User: The target is a Pseudomonas polymerase beta nucleotidyltransferase domain-containing protein: MNIETMAAAVAKWASSEPLIRKAYLFGSRVRGAHKPDSDLDVAVEIFTLQGDSSPFTTWTCEAQRLKASIAGVVPVIIDLDWYGGEVETPRIHQALEQSSVVVYNVENSTSTIPTN

The starting design is a 69-residue minibinder: QSKLEEKQDIMKKLGLNPDENNLKTVKELLEEYKEYKKKETGVVAIFYQMYIDAAKALIQRLEAAIAAQ

This is the structural model for those sequences.
């Protein structure tokens, strides 16, 4: 499966998950330095659930469910990470700045699907 | 910074299955964060408060999920 097909699969997953604000592919597959069996690195920005103190709280409580729901959408292991910006997630921030592709953004998708 | 990242990484790995061992571990981590926050000021203390808040929320969800089994 090529990276464009993987990007489409991740974008479809992200669109089905109300919590996801934005999704990125990054890491060796985006740089072209990967092996055929390399993990797919995915980073997500999320909304904060009502009642949670921060997006970090929401991620702490929801990460297992999100990882389970994205598992198997592509034929490789997915390494799903939360991106909370440069201050909270500096390692992910640097990786995304080096080489990443935005594959889903809820702000771009709102122009195509009416809400109820 | 690096100890904050280490503690954040531990939190991210622990919230997987609703069982008594995971619940106990998160409760112990909560008490560690409270202890560490007492020793810190400024931005570091704010991050420990954030970790405390997340651990409390995770405990509530784990307790509810265990009770539902």
């Amino acid at each position: 499966m090529n990276i464009e097909t993987m990007a489409a699969a991740v974008a479809k997953w992200a669109s089905s998950e109300p919590l996801i604000r934005k999704a990125y592919l990054f890491g060796s597959r985006v740089r072209g330095a990967h092996k055929p069996d390399s993990d797919l690195d995915v980073a997500v920005e999320i909304f904060t659930l009502q009642g949670d103190s921060s997006p970090f709280t929401t991620w702490t409580c929801e990460a297992q469910r999100l990882k389970a729901s994205i598992a198997g959408v592509v034929p490789v292991i997915i390494d799903l990470d939360w991106y909370g910006g440069e201050v909270e997630t500096p390692r992910i921030h640097q990786a995304l700045e080096q080489s990443s592709v935005v594959v889903y953004n809820v702000e771009n998708s709102t122009s195509t699907i009416p809400t109820n | 910074q690096s100890k904050l990242e280490e503690k954040q990484d531990i939190m991210k790995k622990l919230g997987l299955n609703p069982d008594e061992n995971n619940l106990k571990t998160v409760k112990e981590l909560l008490e560690e964060y409270k202890e560490y926050k007492k020793k810190e000021t400024g931005v570091v203390a704010i991050f420990y408060q954030m970790y405390i808040d997340a651990a409390k929320a995770l405990i509530q969800r784990l307790e509810a999920a265990i009770a539902a089994q």

Where do they meet?

Expert: Binder helices 1 and 3 cover target F56, T57, W59, T60 and C61. Binder D9 and R61 form salt bridges with target R91 and D52 respectively, and a binder loop reaches target Q64. All structures and outcomes here are computed predictions, with nothing measured.

User: Do Q8R and M50R together hurt binding?

Expert: Yes, predicted binding suffers greatly. Binder Q8 and M50 both lie against target F56, with M50 also touching target E88, but the variant has no reliable placement. Two long, charged side chains may suit that aromatic patch poorly, though their effects cannot be separated. The start remains the current lead.

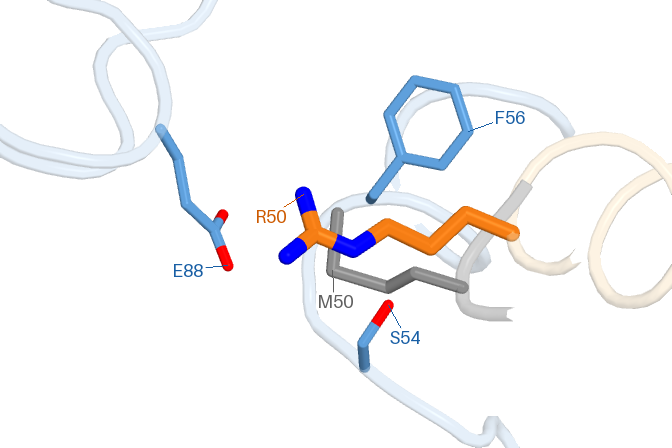
M50R near target S54, F56 and E88, with the old side chain gray, the new one orange and target residues blue. The close-ups each come from a single predicted structure, whose polar contacts are dashed; the text follows the consensus of the predictions, so the two can differ.

User: Does D53Y strengthen the binder's hold?

Expert: No, the modelled hold is far weaker. Binder D53, in helix 3, rests against target S53, and with tyrosine no dependable complex emerges. The ring may be too bulky there.

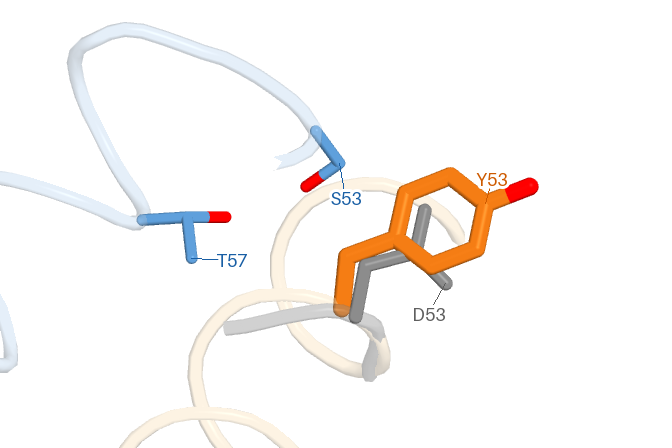
D53Y near target S53 and T57, with the variant laid onto the earlier pose.

User: How do K7F and Q8K affect the thermodynamic favourability of binding?

Expert: It is predicted to rise, making this the current lead. Binder K7 has no steady partner, whereas F7 meets target F56 and T60. Binder position 8 leaves target F56 while binder L4 reaches it, and binder K12 loses target W59. The new aromatic packing plausibly outweighs the losses, but neither change is isolated.

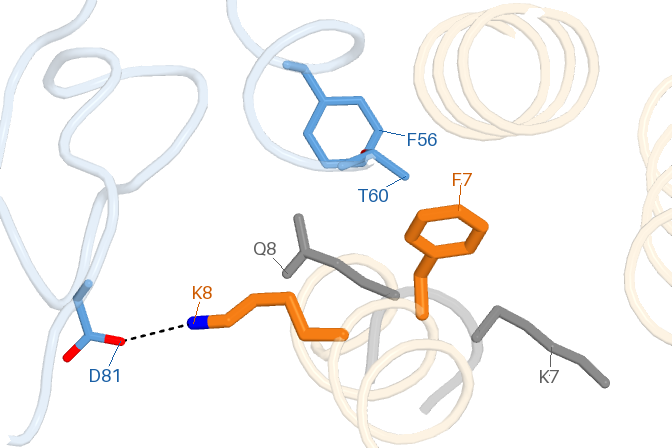
Q8K and K7F near target F56, T60 and D81, with the old binder laid onto the new pose.

User: Do K8Q and L16G harm binding?

Expert: No, they help predicted binding greatly, and both carry forward. Unlike K8, the restored binder Q8 lies against target F56 and T60, hydrogen bonding to the latter. In the binder, G16 only grazes target Q64, where L16 sits more closely, and K12 now reaches that residue. A neutral amide may fit position 8 better than a charge, though this pair alone cannot assign credit.

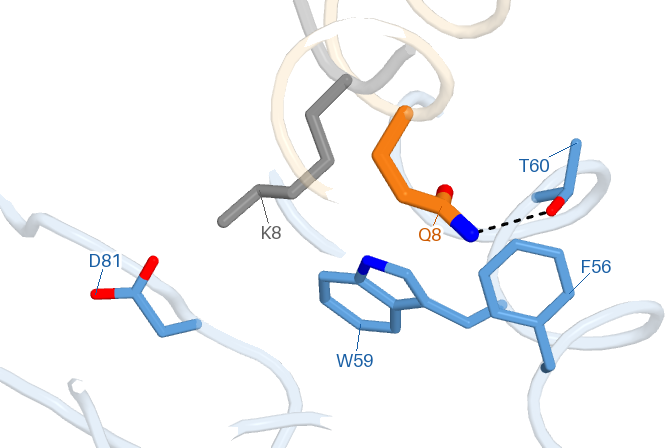
K8Q near target F56, W59, T60 and D81.

User: Does F47M tighten the hold?

Expert: Yes, computed binding strengthens, and M47 stays. Binder F47, in helix 3, just brushes target V87, while M47 has no lasting contact in this variant. Binder Q8 gains a hydrogen bond to the backbone of target F56, but the local contacts do not explain the gain.

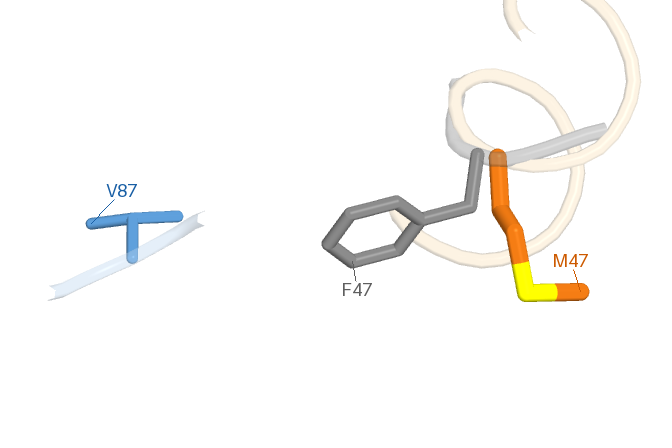
F47M near target V87.

User: How favourable is binding with E5D and A57L?

Expert: Far less so, by prediction. Binder E5 forms a salt bridge with target R91, and binder A57 skims target D52, T57 and C61. The variant cannot be placed reliably. Aspartate may fall short, leucine may crowd the surface, or both.

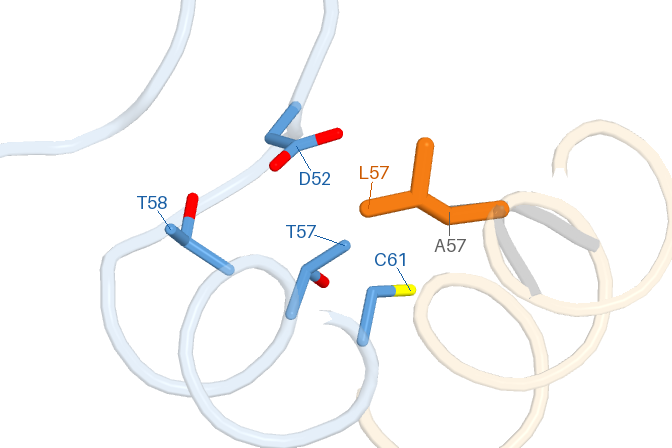
A57L near target D52, T57, T58 and C61, with the variant laid onto the earlier pose.

User: Does Y51D hurt binding?

Expert: Yes, the predicted damage is large. Binder Y51 leans on target F56, and aspartate leaves no convincing bound arrangement. Burying a charge beside that ring is probably costly.

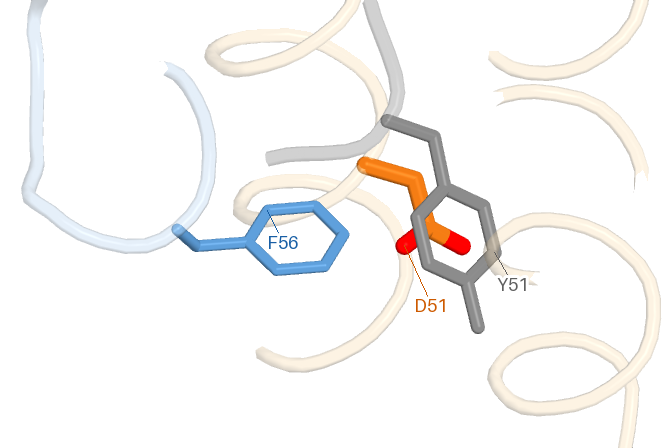
Y51D near target F56.

User: Does R61K strengthen the hold?

Expert: No, predicted binding gets far weaker. Binder R61 forms salt bridges with target D52 and E62 and rests on C61, while lysine keeps only the E62 bridge. Arginine's longer reach and broader charged group probably let it span this acidic patch.

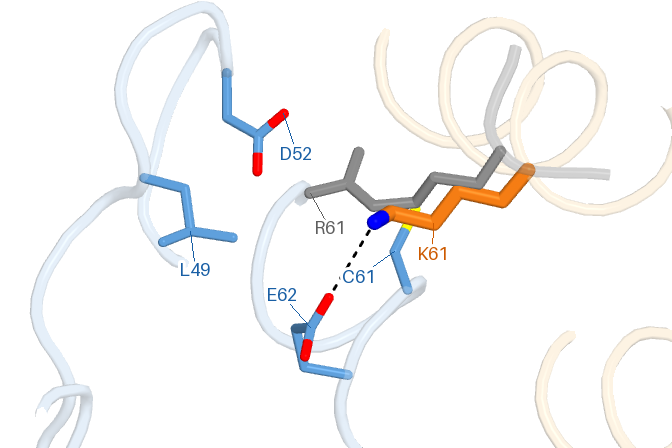
R61K near target L49, D52, C61 and E62.

User: How does Y51V affect the favourability of binding?

Expert: It goes up in the model, giving a new current lead. Binder V51 keeps the contact with target F56, suggesting that a small nonpolar group suffices. Binder Q1 now touches target R91, while binder S2 meets target P90 and hydrogen bonds to the backbone of target E88. In exchange, three binder-to-target contacts go: the E5 salt bridge to R91, F7 against T60, and the Q8 bond to the F56 backbone.

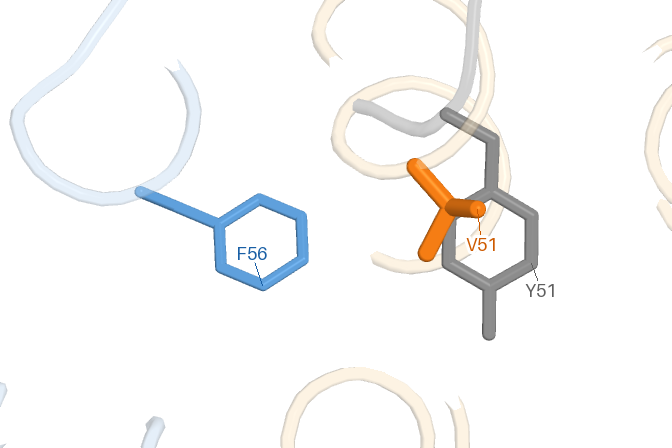
Y51V near target F56.

User: Does Q1Y impair binding?

Expert: No, predicted binding is essentially unchanged, so Q1 stays. Both side chains touch target R91. Tyrosine adds a hydrogen bond to it, but binder D9 loses its salt bridge there, and the two effects may cancel.

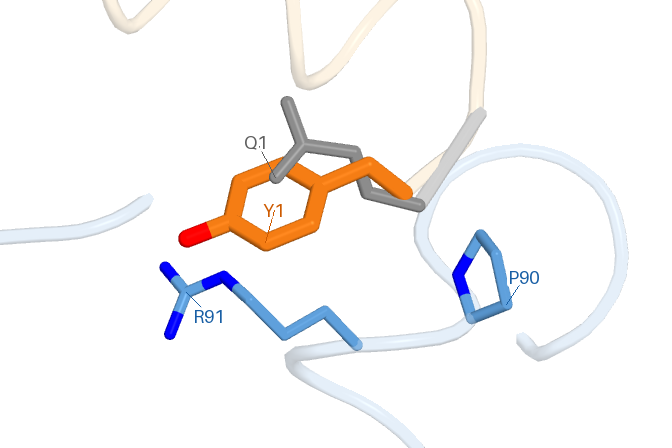
Q1Y near target P90 and R91.

User: Do K12Q and D53A improve the grip?

Expert: No, modelled binding weakens. Binder K12 trades salt bridges with target D79 and D81 for a glutamine that touches target A63 and hydrogen bonds to K67. Binder position 53 grazes target S53 and T57 either way. Binder Q1 and S2 lose their contacts, while E5 regains its bridge and F7 and Q8 settle against target T60. The lost charge pairing is a plausible cause, but neither change is tested alone.

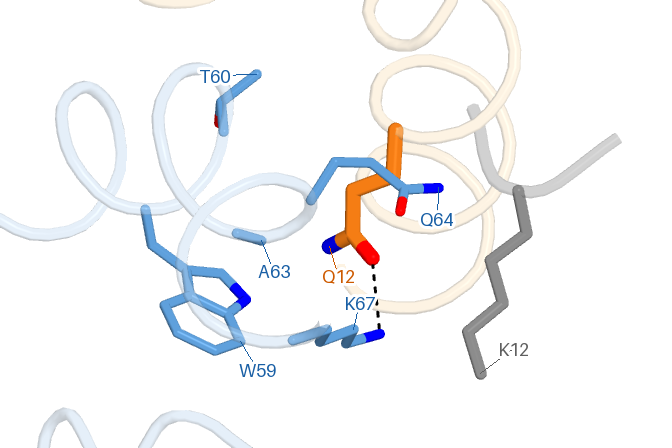
K12Q near target W59, T60, A63, Q64 and K67, with the old binder laid onto the new pose.

User: What does S2L do to the favourability of binding?

Expert: It is predicted to fall. Binder S2 bonds to the target E88 backbone and touches P90, whereas leucine finds no steady partner. Binder Q1 also leaves target R91, although binder F7 and D53 gain contact with target T60 and S53. A small polar residue seems to suit this loop better.

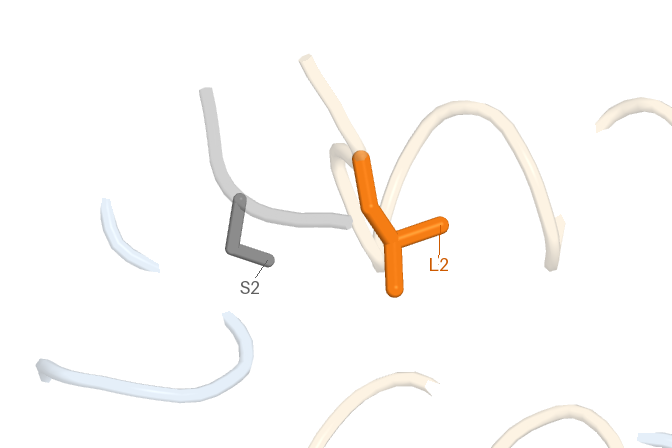
S2L, with the old binder laid onto the new pose and no target residue close enough to draw.

User: Do M50Q and R61M hurt binding?

Expert: Yes, computed binding suffers. Binder position 50 swaps packing against target F56 for a hydrogen bond to E88, and binder M61 keeps target C61 but loses the D52 salt bridge. Binder Q8 and V51 also leave target F56, and binder L58 leaves C61. Binder Q8 instead bonds to the target W82 backbone, and binder D53 meets target S53. Either the lost nonpolar cover or the lost charge could be responsible.

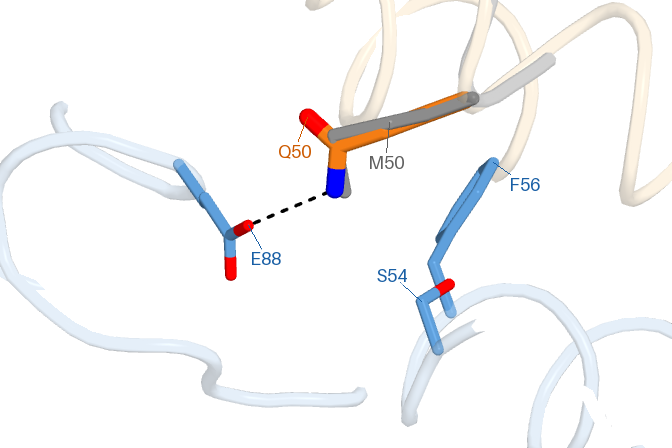
M50Q near target S54, F56 and E88.

User: Does G15T strengthen the hold?

Expert: No, predicted binding stays roughly where it is, and G15 remains. This binder loop glycine only brushes target Q64, and threonine has no regular partner, so little seems to be at stake.

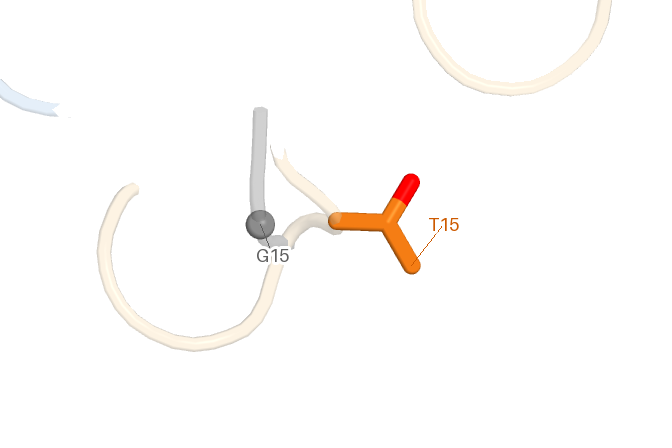
G15T, with no target residue close enough to draw.

User: How is the favourability of binding affected by G15H and R61W?

Expert: It is expected to drop. Neither new side chain engages the target steadily. Binder position 15 gives up only a faint touch on target Q64, while position 61 loses its salt bridge to target D52 and its contact with C61. The arginine is the likelier loss, though the pair cannot prove it.

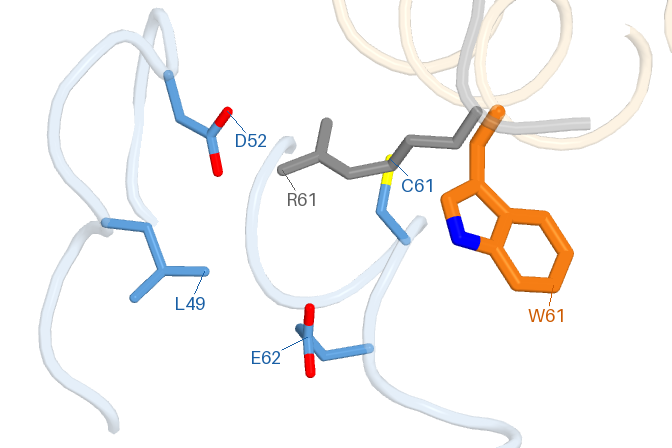
R61W near target L49, D52, C61 and E62.

User: Does G16L harm binding?

Expert: No, modelled binding is about the same, and G16 stays. Binder L16 makes a backbone hydrogen bond to target Q64, which glycine merely grazes. Since this reversal matters so little, K8Q probably supplies most of the earlier joint gain with L16G.

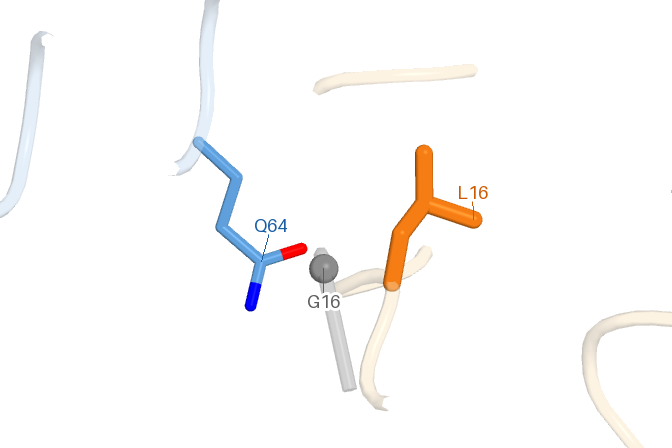
G16L near target Q64.

User: Which design comes out best overall?

Expert: The current lead, carrying K7F, L16G, F47M and Y51V, is predicted to bind far better than the start: QSKLEEFQDIMKKLGGNPDENNLKTVKELLEEYKEYKKKETGVVAIMYQMVIDAAKALIQRLEAAIAAQ

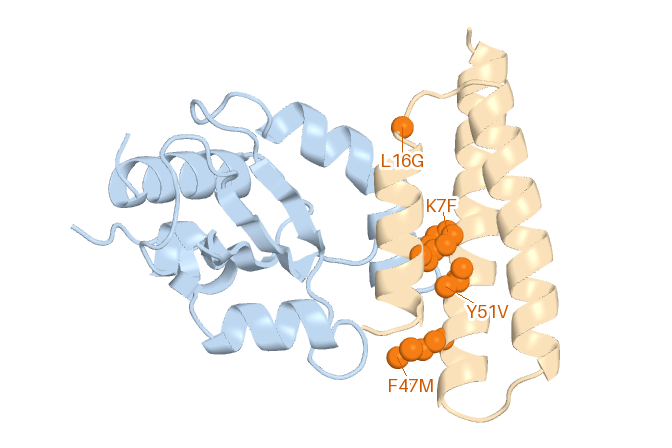
The whole final complex, with the target pale blue, the binder pale orange and side chains that differ from the start as orange spheres.

User: What does this target want from a binder?

Expert: The predictions favour a largely nonpolar cover over target F56, made by binder L4, F7, M50, V51 and A54, with L58 on target T60 and C61 and M47 beside target V87. They prefer a neutral glutamine at binder position 8, hydrogen bonding to target W59 and T60.

Around that core, they favour matched charges: binder R61 with target D52, binder K12 with target D79 and D81, and binder D9 with target R91. A small polar S2 and the longer E5 let the binder hydrogen bond to the target backbone at E88, R91 and I92.

Binder positions 1, 15 and 16 appear tolerant. The predictions argue against a charge at binder positions 8 or 51, bulk at 2 or 53, and replacing R61, even with lysine. Polar residues at 50, a shorter acid at 5 and bulk at 57 also look risky, though that evidence comes only from paired changes.